# Nanobody mutations against the two component regulator propeller of Phocaeicola coprocola

Target sequence: MYIIFILWGCGEKEKTGNLGETKLYFDERLSSISADGDSAFWIGSEAGDIWYMKQRRLQPYNIGADRIYKVVTDSVLSDVRICWIGIRNSGLQKWALGEENVRLVEKYPICNKGCNYSVYDILLTDKKVYVATSQGLYAMSHSEKDSLKLIFLQITVKLHVPVSRLS

Starting nanobody (numbered sequentially, not by an antibody scheme): QVQLQESGGGLVQPGGSLRLSCAASGFTLGDGANRWYRQAPGEEREFVAFISASGDLINYADSVKGRFTISRDNGKNTLYLQMNSLKPEDTAVYFCVARINDFSLSWGQGTQVTVSS

The two are predicted to dock like this:
Amino acid sequence: MYIIFILWGCGEKEKTGNLGETKLYFDERLSSISADGDSAFWIGSEAGDIWYMKQRRLQPYNIGADRIYKVVTDSVLSDVRICWIGIRNSGLQKWALGEENVRLVEKYPICNKGCNYSVYDILLTDKKVYVATSQGLYAMSHSEKDSLKLIFLQITVKLHVPVSRLS
Amino acid sequence: QVQLQESGGGLVQPGGSLRLSCAASGFTLGDGANRWYRQAPGEEREFVAFISASGDLINYADSVKGRFTISRDNGKNTLYLQMNSLKPEDTAVYFCVARINDFSLSWGQGTQVTVSS
Repeated sequence: MYIIFILWGCGEKEKTGNLGETKLYFDERLSSISADGDSAFWIGSEAGDIWYMKQRRLQPYNIGADRIYKVVTDSVLSDVRICWIGIRNSGLQKWALGEENVRLVEKYPICNKGCNYSVYDILLTDKKVYVATSQGLYAMSHSEKDSLKLIFLQITVKLHVPVSRLS
Repeated sequence: QVQLQESGGGLVQPGGSLRLSCAASGFTLGDGANRWYRQAPGEEREFVAFISASGDLINYADSVKGRFTISRDNGKNTLYLQMNSLKPEDTAVYFCVARINDFSLSWGQGTQVTVSS
């Protein structure tokens, strides 16, 4: 069984040398950075703000959230980015982020009683969404009508134990 | 000079209501998104409610949804939080937070809300 606990990164290390000498100063604490291709990236803050940075242009998105741990682009439709967002105490959410509007697409609970959970990291593959949470590692397929399920990578240590060990 | 001044906090019994106000000066609240945060003793600040610049997107923390209502009066340059069905766990200092520009937030000094159990 593999259990992944993700505890935050430091945030600042760094600026990219490829962006030239321009420094961006934020008067709030930043909580995440995620590449989006080779020339763009997402920035998240502890106050629940999100920016998309491309070609030295910064697009803010205010979605009304808590601390942002991760933003990942799922797809782009015209001028709208469909994104997975990992949030403190608000779980995994999918949002549509456009130039003039933002819209919640879906929230993904992990328990029947609406327990709060945090999402620290998100990994998209062709077929699955993997999610590192305060409650363990979860996954679901990208196909519709799926839900997050706790992943157990159980390593069975098979000792050659005779039947007499039954008990 | 940019300033946010909260008011309307106080002591209230469980099940009661309070309306918090946040008056802004030196800038226009409706030009950016506005928020309420709260902080209980010994806890980190937590998100409570959000209203976008246009007013078209409103969002709440799950713990207050259905009980709290955020609103903004652009004519008075004032943000509000109507708090109904208050519970002891709503006891906290409540902060008004406004987006000043793409990179900066302004925080009020906070107003105490106490819900006696």

All structures and binding outcomes here were computed from modelled interfaces, not measured.

## 1. Phe103→Leu

The Phe103→Leu variant was predicted to bind the target better than the starting design. In CDR3, Phe103 had packed against target Phe26 and Leu58. Leucine exchanged Leu58 for Tyr25, while retaining Phe26 and a backbone-to-backbone hydrogen bond with target Asp27. The smaller, flexible side chain may have fitted more easily against this aromatic loop. This candidate became the working design.

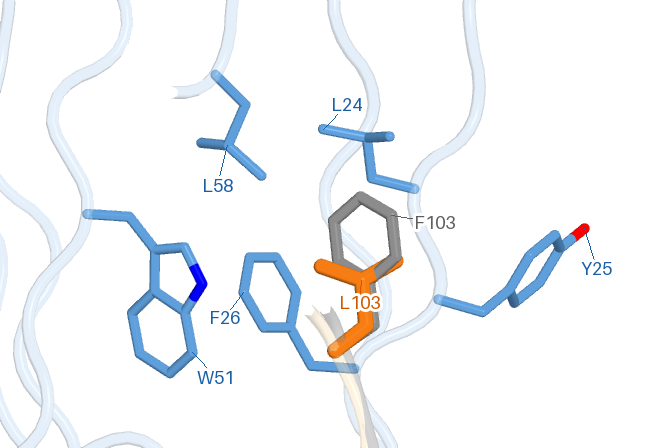
Phe103→Leu near target Tyr25, Phe26 and Leu58, with the old side chain in gray, the new one in orange and target residues in blue. Here and below, any dashes link polar atoms that lie close in one sampled model; only those that persist from model to model count as bonds in the text.

## 2. Phe50→Gly

For Phe50→Gly, the modelled interface bound far worse than that of the working design. The CDR2 phenylalanine had rested on target Asn62, Ile63 and Gly64, and the candidate could not be placed reliably. Glycine has no side chain, so it probably left this loop without support. The mutation was discarded.

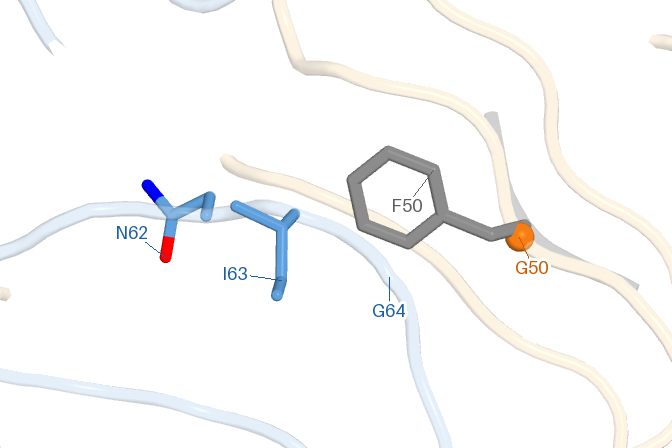
Phe50→Gly beside target Asn62, Ile63 and Gly64.

## 3. Phe50→Ile + Asn59→Phe + Ser104→His

According to the model, Phe50→Ile + Asn59→Phe + Ser104→His probably lowered affinity sharply. No dependable binding arrangement emerged. The mutations removed the Phe50 ring from target residues 62–64 and the Asn59 amide that had hydrogen-bonded to the backbone of target Gly64. Ser104, in CDR3, had only grazed target Asp27 and Glu28. The two CDR2 changes were plausible causes, but their effects were not separated, and the working design was retained.

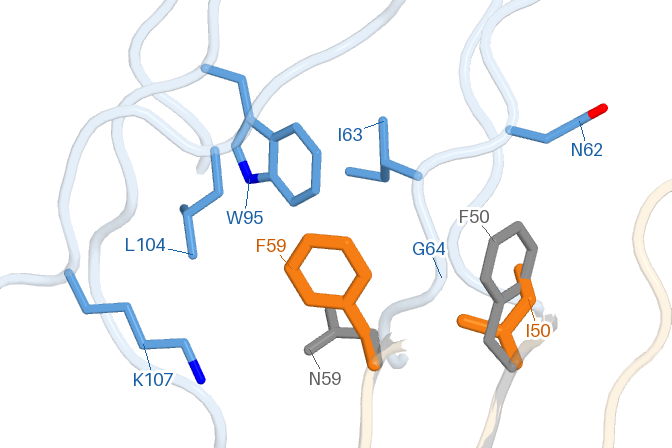
Phe50→Ile and Asn59→Phe, laid onto the earlier design's pose, near target Asn62, Ile63 and Gly64.

## 4. Arg35→Pro

With Arg35→Pro, the nanobody was predicted to bind much more loosely. In the working design, this CDR1 arginine formed a salt bridge with target Asp49 and a hydrogen bond to the backbone of target Ala47. Proline can supply neither and may also have distorted the nanobody backbone. The candidate's position on the target was uncertain, and it was dropped.

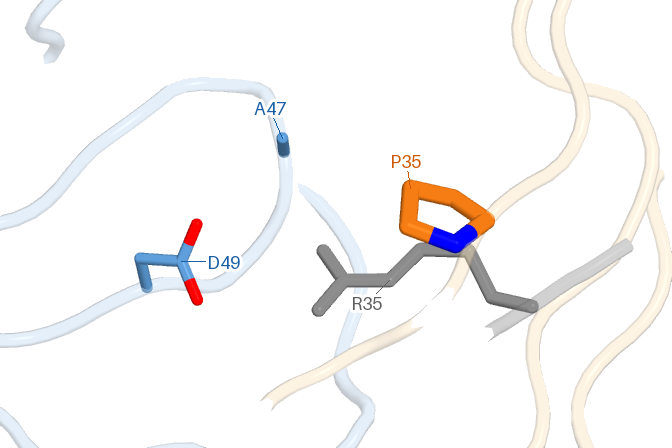
Arg35→Pro beside target Ala47 and Asp49.

## 5. Leu57→Phe + Arg99→Asp + Leu105→Thr

The Leu57→Phe + Arg99→Asp + Leu105→Thr mutant was expected to bind far less avidly than the working design. Leu57 in CDR2 had packed against target Ile63 and Trp95. In CDR3, Arg99 had formed salt bridges with target Glu28 and Asp49, and Leu105 had leaned on Glu28. No trustworthy complex was obtained. An aspartate facing two carboxylates was probably repelled, although the other mutations may have contributed. None was kept.

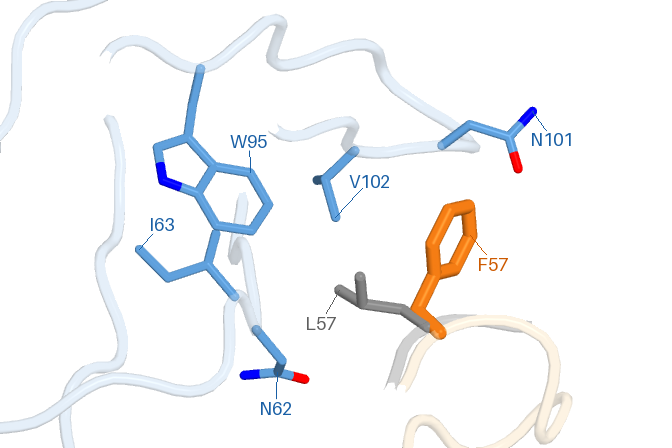
Leu57→Phe, laid onto the earlier design's pose, near target Ile63, Trp95 and Val102.

## 6. Arg99→Phe

The Arg99→Phe variant was predicted to be a much poorer binder than the working design. The model found no convincing placement for it. A neutral ring cannot replace the salt bridges to target Glu28 and Asp49, which suggested that this acidic pair needed a countercharge, although ring shape could also have mattered. Arg99 was retained.

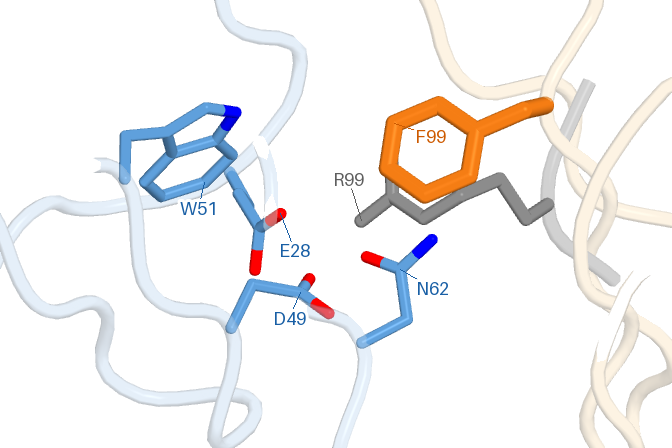
Arg99→Phe near target Glu28, Asp49 and Trp51.

## 7. Arg99→Leu

For Arg99→Leu, computed binding at the interface was also far worse. Again the complex was poorly defined. Since an aliphatic side chain fared badly too, loss of the charge facing target Glu28 and Asp49 was a likelier explanation than aromatic bulk. The working design was unchanged.

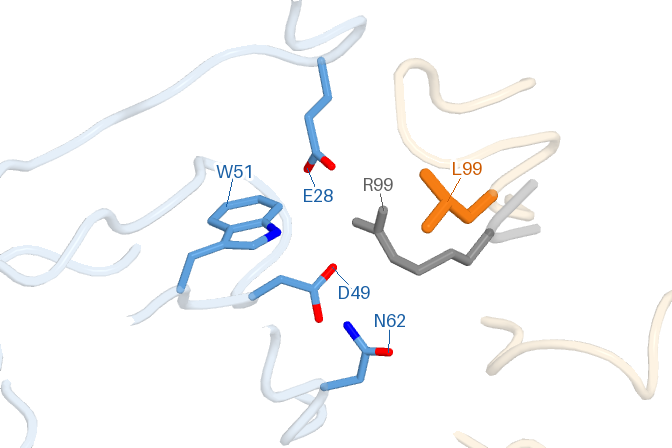
Arg99→Leu, laid onto the earlier design's pose, near target Glu28 and Asp49.

## 8. Leu57→Ser + Leu103→Pro + Leu105→Phe

In the model, Leu57→Ser + Leu103→Pro + Leu105→Phe probably reduced affinity greatly. The three leucines had packed against target Ile63 and Trp95, Tyr25 and Phe26, and Glu28, respectively. With no reliable structure for the candidate, the cause remained open. Serine offers little nonpolar surface, proline's rigid, NH-free backbone may have disrupted pairing with target Asp27, and phenylalanine may have crowded Glu28. The candidate was set aside.

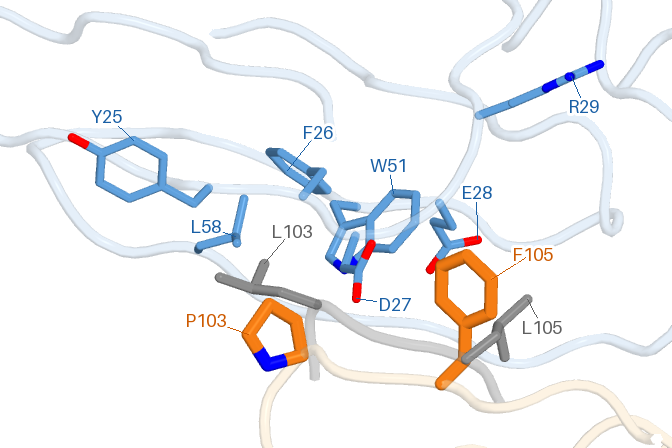
Leu103→Pro and Leu105→Phe, laid onto the earlier design's pose, near target Tyr25, Phe26, Asp27 and Glu28.

## 9. Asn101→Ser

Asn101→Ser was predicted to tighten binding relative to the working design. Neither side chain at this CDR3 position made a persistent contact with the target, but nearby Leu103 gained packing against target Trp51. Serine may have let the loop settle differently, though no direct contact explained the improvement. The mutation was carried into the working design.

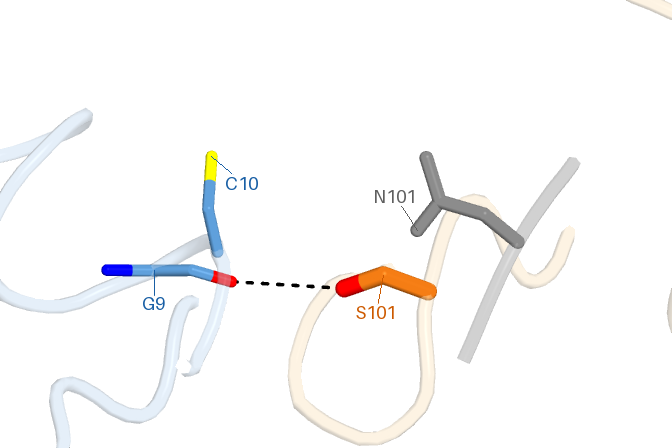
Asn101→Ser with target Gly9 and Cys10.

## 10. Gly32→Val + Ala33→Thr + Ser104→His

The Gly32→Val + Ala33→Thr + Ser104→His mutant was expected to bind more avidly than the working design. In CDR1, position 32 made no lasting target contact before or after, and Thr33 packed against target Asn62 as alanine had. Whereas Ser104 had only brushed target Asp27, histidine packed against it and formed a hydrogen bond, and the Leu105 backbone also bonded to Asp27.

Elsewhere, nanobody Arg35 and Tyr37 lost hydrogen bonds to the backbones of target Ala47 and Ala65, respectively, and nanobody Glu46 approached the like-charged target Asp66. Closer engagement of Asp27 may have outweighed these costs, but no mutation was tested alone. All three entered the working design.

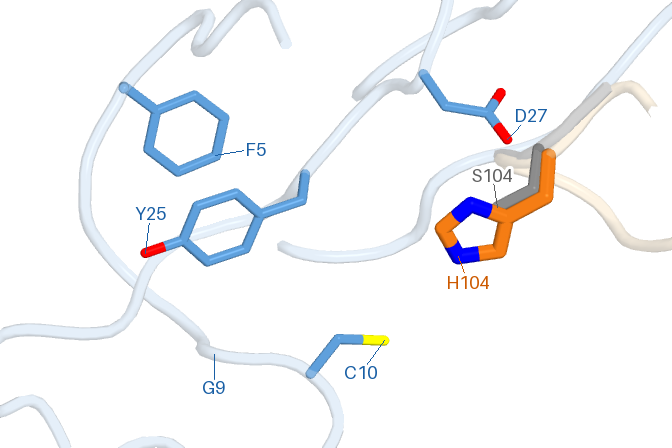
Ser104→His near target Tyr25 and Asp27.

## 11. Phe50→Trp

The Phe50→Trp variant was predicted to bind the target far worse than the working design. Tryptophan still packed against target Asn62, Ile63 and Gly64, but nanobody Leu57 lost its contact with Ile63, suggesting that the larger ring disturbed its neighbour. Arg35 regained its bond to target Ala47 and two like-charge encounters disappeared, so the contacts did not readily explain the size of the decline. Phe50 was kept.

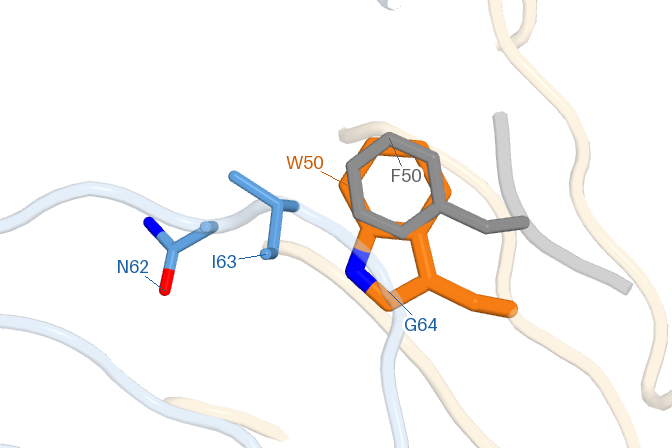
Phe50→Trp beside target Asn62, Ile63 and Gly64.

## 12. Leu57→Arg

For Leu57→Arg, the modelled interface bound worse. Leucine had packed against target Ile63 and Trp95. Arginine retained Ile63, reached target Val102 and hydrogen-bonded to the backbones of Asn62 and Ile63, but no longer touched Trp95. Nanobody Asn59 also lost packing against target Gly64, while Arg35 recovered its Ala47 bond. The added polar contacts apparently did not repay the lost packing, and the mutation was not adopted.

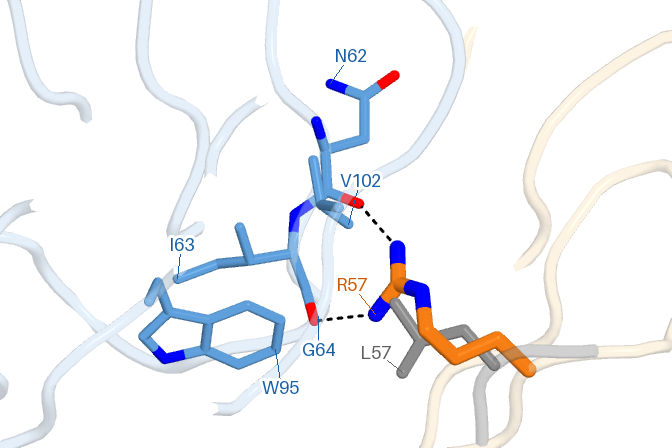
Leu57→Arg near target Asn62, Ile63, Trp95 and Val102.

## 13. Leu57→Ile

According to the model, Leu57→Ile probably lowered affinity. Isoleucine touched target Val102 instead of Ile63 and Trp95, and framework Arg45 lost a backbone hydrogen bond to target Arg88. Because isoleucine matches leucine in size and is similarly hydrophobic, branching appeared to matter. Both single mutations here lost Trp95, suggesting that this contact was valuable. Leu57 remained.

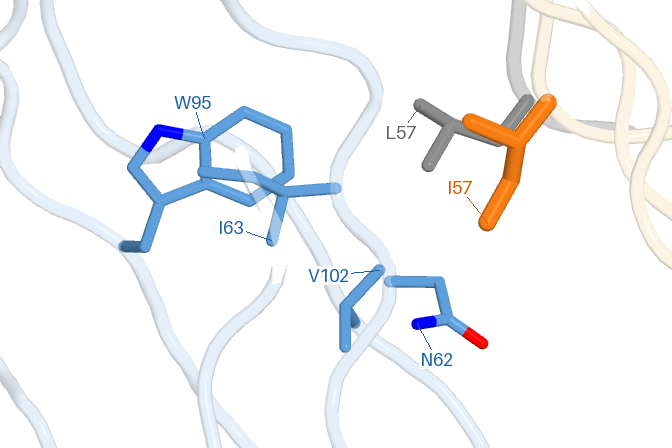
Leu57→Ile near target Ile63, Trp95 and Val102.

## 14. Arg99→Lys

With Arg99→Lys, the nanobody was predicted to bind about as tightly as the working design. Lysine preserved both salt bridges to target Glu28 and Asp49, and added packing against Asp49 and a hydrogen bond to target Asn62. Alongside the phenylalanine and leucine results, this suggested that positive charge mattered more than which group carried it. The extra contacts brought no clear advantage, so arginine stayed.

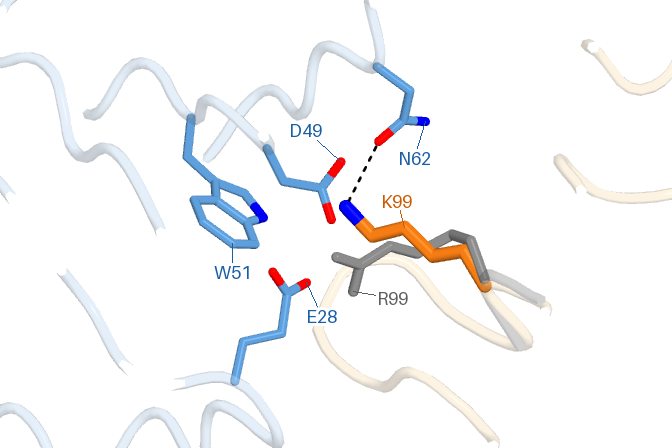
Arg99→Lys near target Glu28, Asp49 and Asn62.

## 15. Leu103→Tyr + His104→Ser + Leu105→Asn

The Leu103→Tyr + His104→Ser + Leu105→Asn mutant was expected to bind much less avidly than the working design. Tyr103 packed against target Leu24, Phe26 and Leu58, giving up Tyr25 and the backbone bond to Asp27. Ser104 touched Asp27 without histidine's hydrogen bond. Asn105 hydrogen-bonded to target Glu28 and Asp49 but lacked leucine's Glu28 packing and backbone bond to Asp27.

Every mutated position thus lost its hydrogen bond to Asp27. This probably outweighed the new bonds, including one from Arg99 to target Asn62, although individual effects were not resolved. The candidate was not retained.

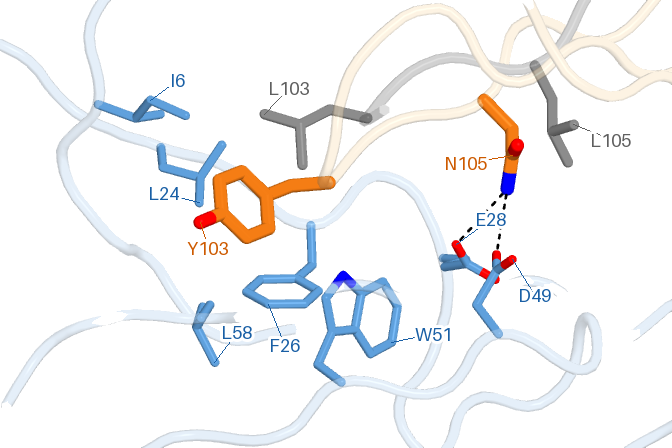
Leu103→Tyr and Leu105→Asn near target Leu24, Phe26, Glu28, Asp49 and Leu58.

## Resulting design and target preferences

Candidate 10 was the best overall, carrying Gly32→Val + Ala33→Thr + Asn101→Ser + Phe103→Leu + Ser104→His. It was predicted to bind far better than the starting nanobody, with a confidently modelled interface.

Its sequence was: QVQLQESGGGLVQPGGSLRLSCAASGFTLGDVTNRWYRQAPGEEREFVAFISASGDLINYADSVKGRFTISRDNGKNTLYLQMNSLKPEDTAVYFCVARISDLHLSWGQGTQVTVSS

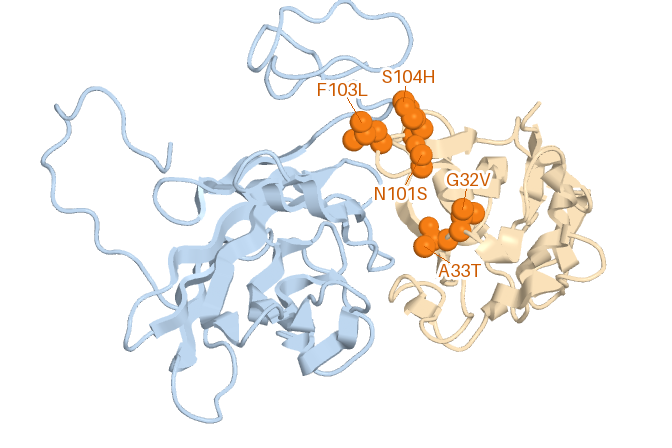
The whole final complex, with the target in pale blue, the nanobody in pale orange and side chains differing from the start as orange spheres.

The predictions favored positive charge opposite the target's acidic patch: arginine or lysine at nanobody position 99 for Glu28 and Asp49, and Arg35 for Asp49, though only proline was tried at 35. Against target residues 62–64 they favored Phe50 over both glycine and tryptophan, with Leu57 reaching target Ile63 and Trp95. Along target residues 25–28 they favored Leu103, with support for His104 and Leu105 coming from combined mutations and their hydrogen bonds to Asp27. Serine was preferred to asparagine at 101.

Framework contacts also persisted but were not tested: Tyr37 with target Ala47, Phe47 with target residues 64–66, and salt bridges from Glu44 and Asp62 to target Arg67 and Lys107, respectively. The predictions argued against removing positive charge at 99, placing proline at 35, resizing the ring at 50, exchanging Leu57 for arginine or isoleucine, and making CDR3 changes that sacrificed the hydrogen bonds to target Asp27.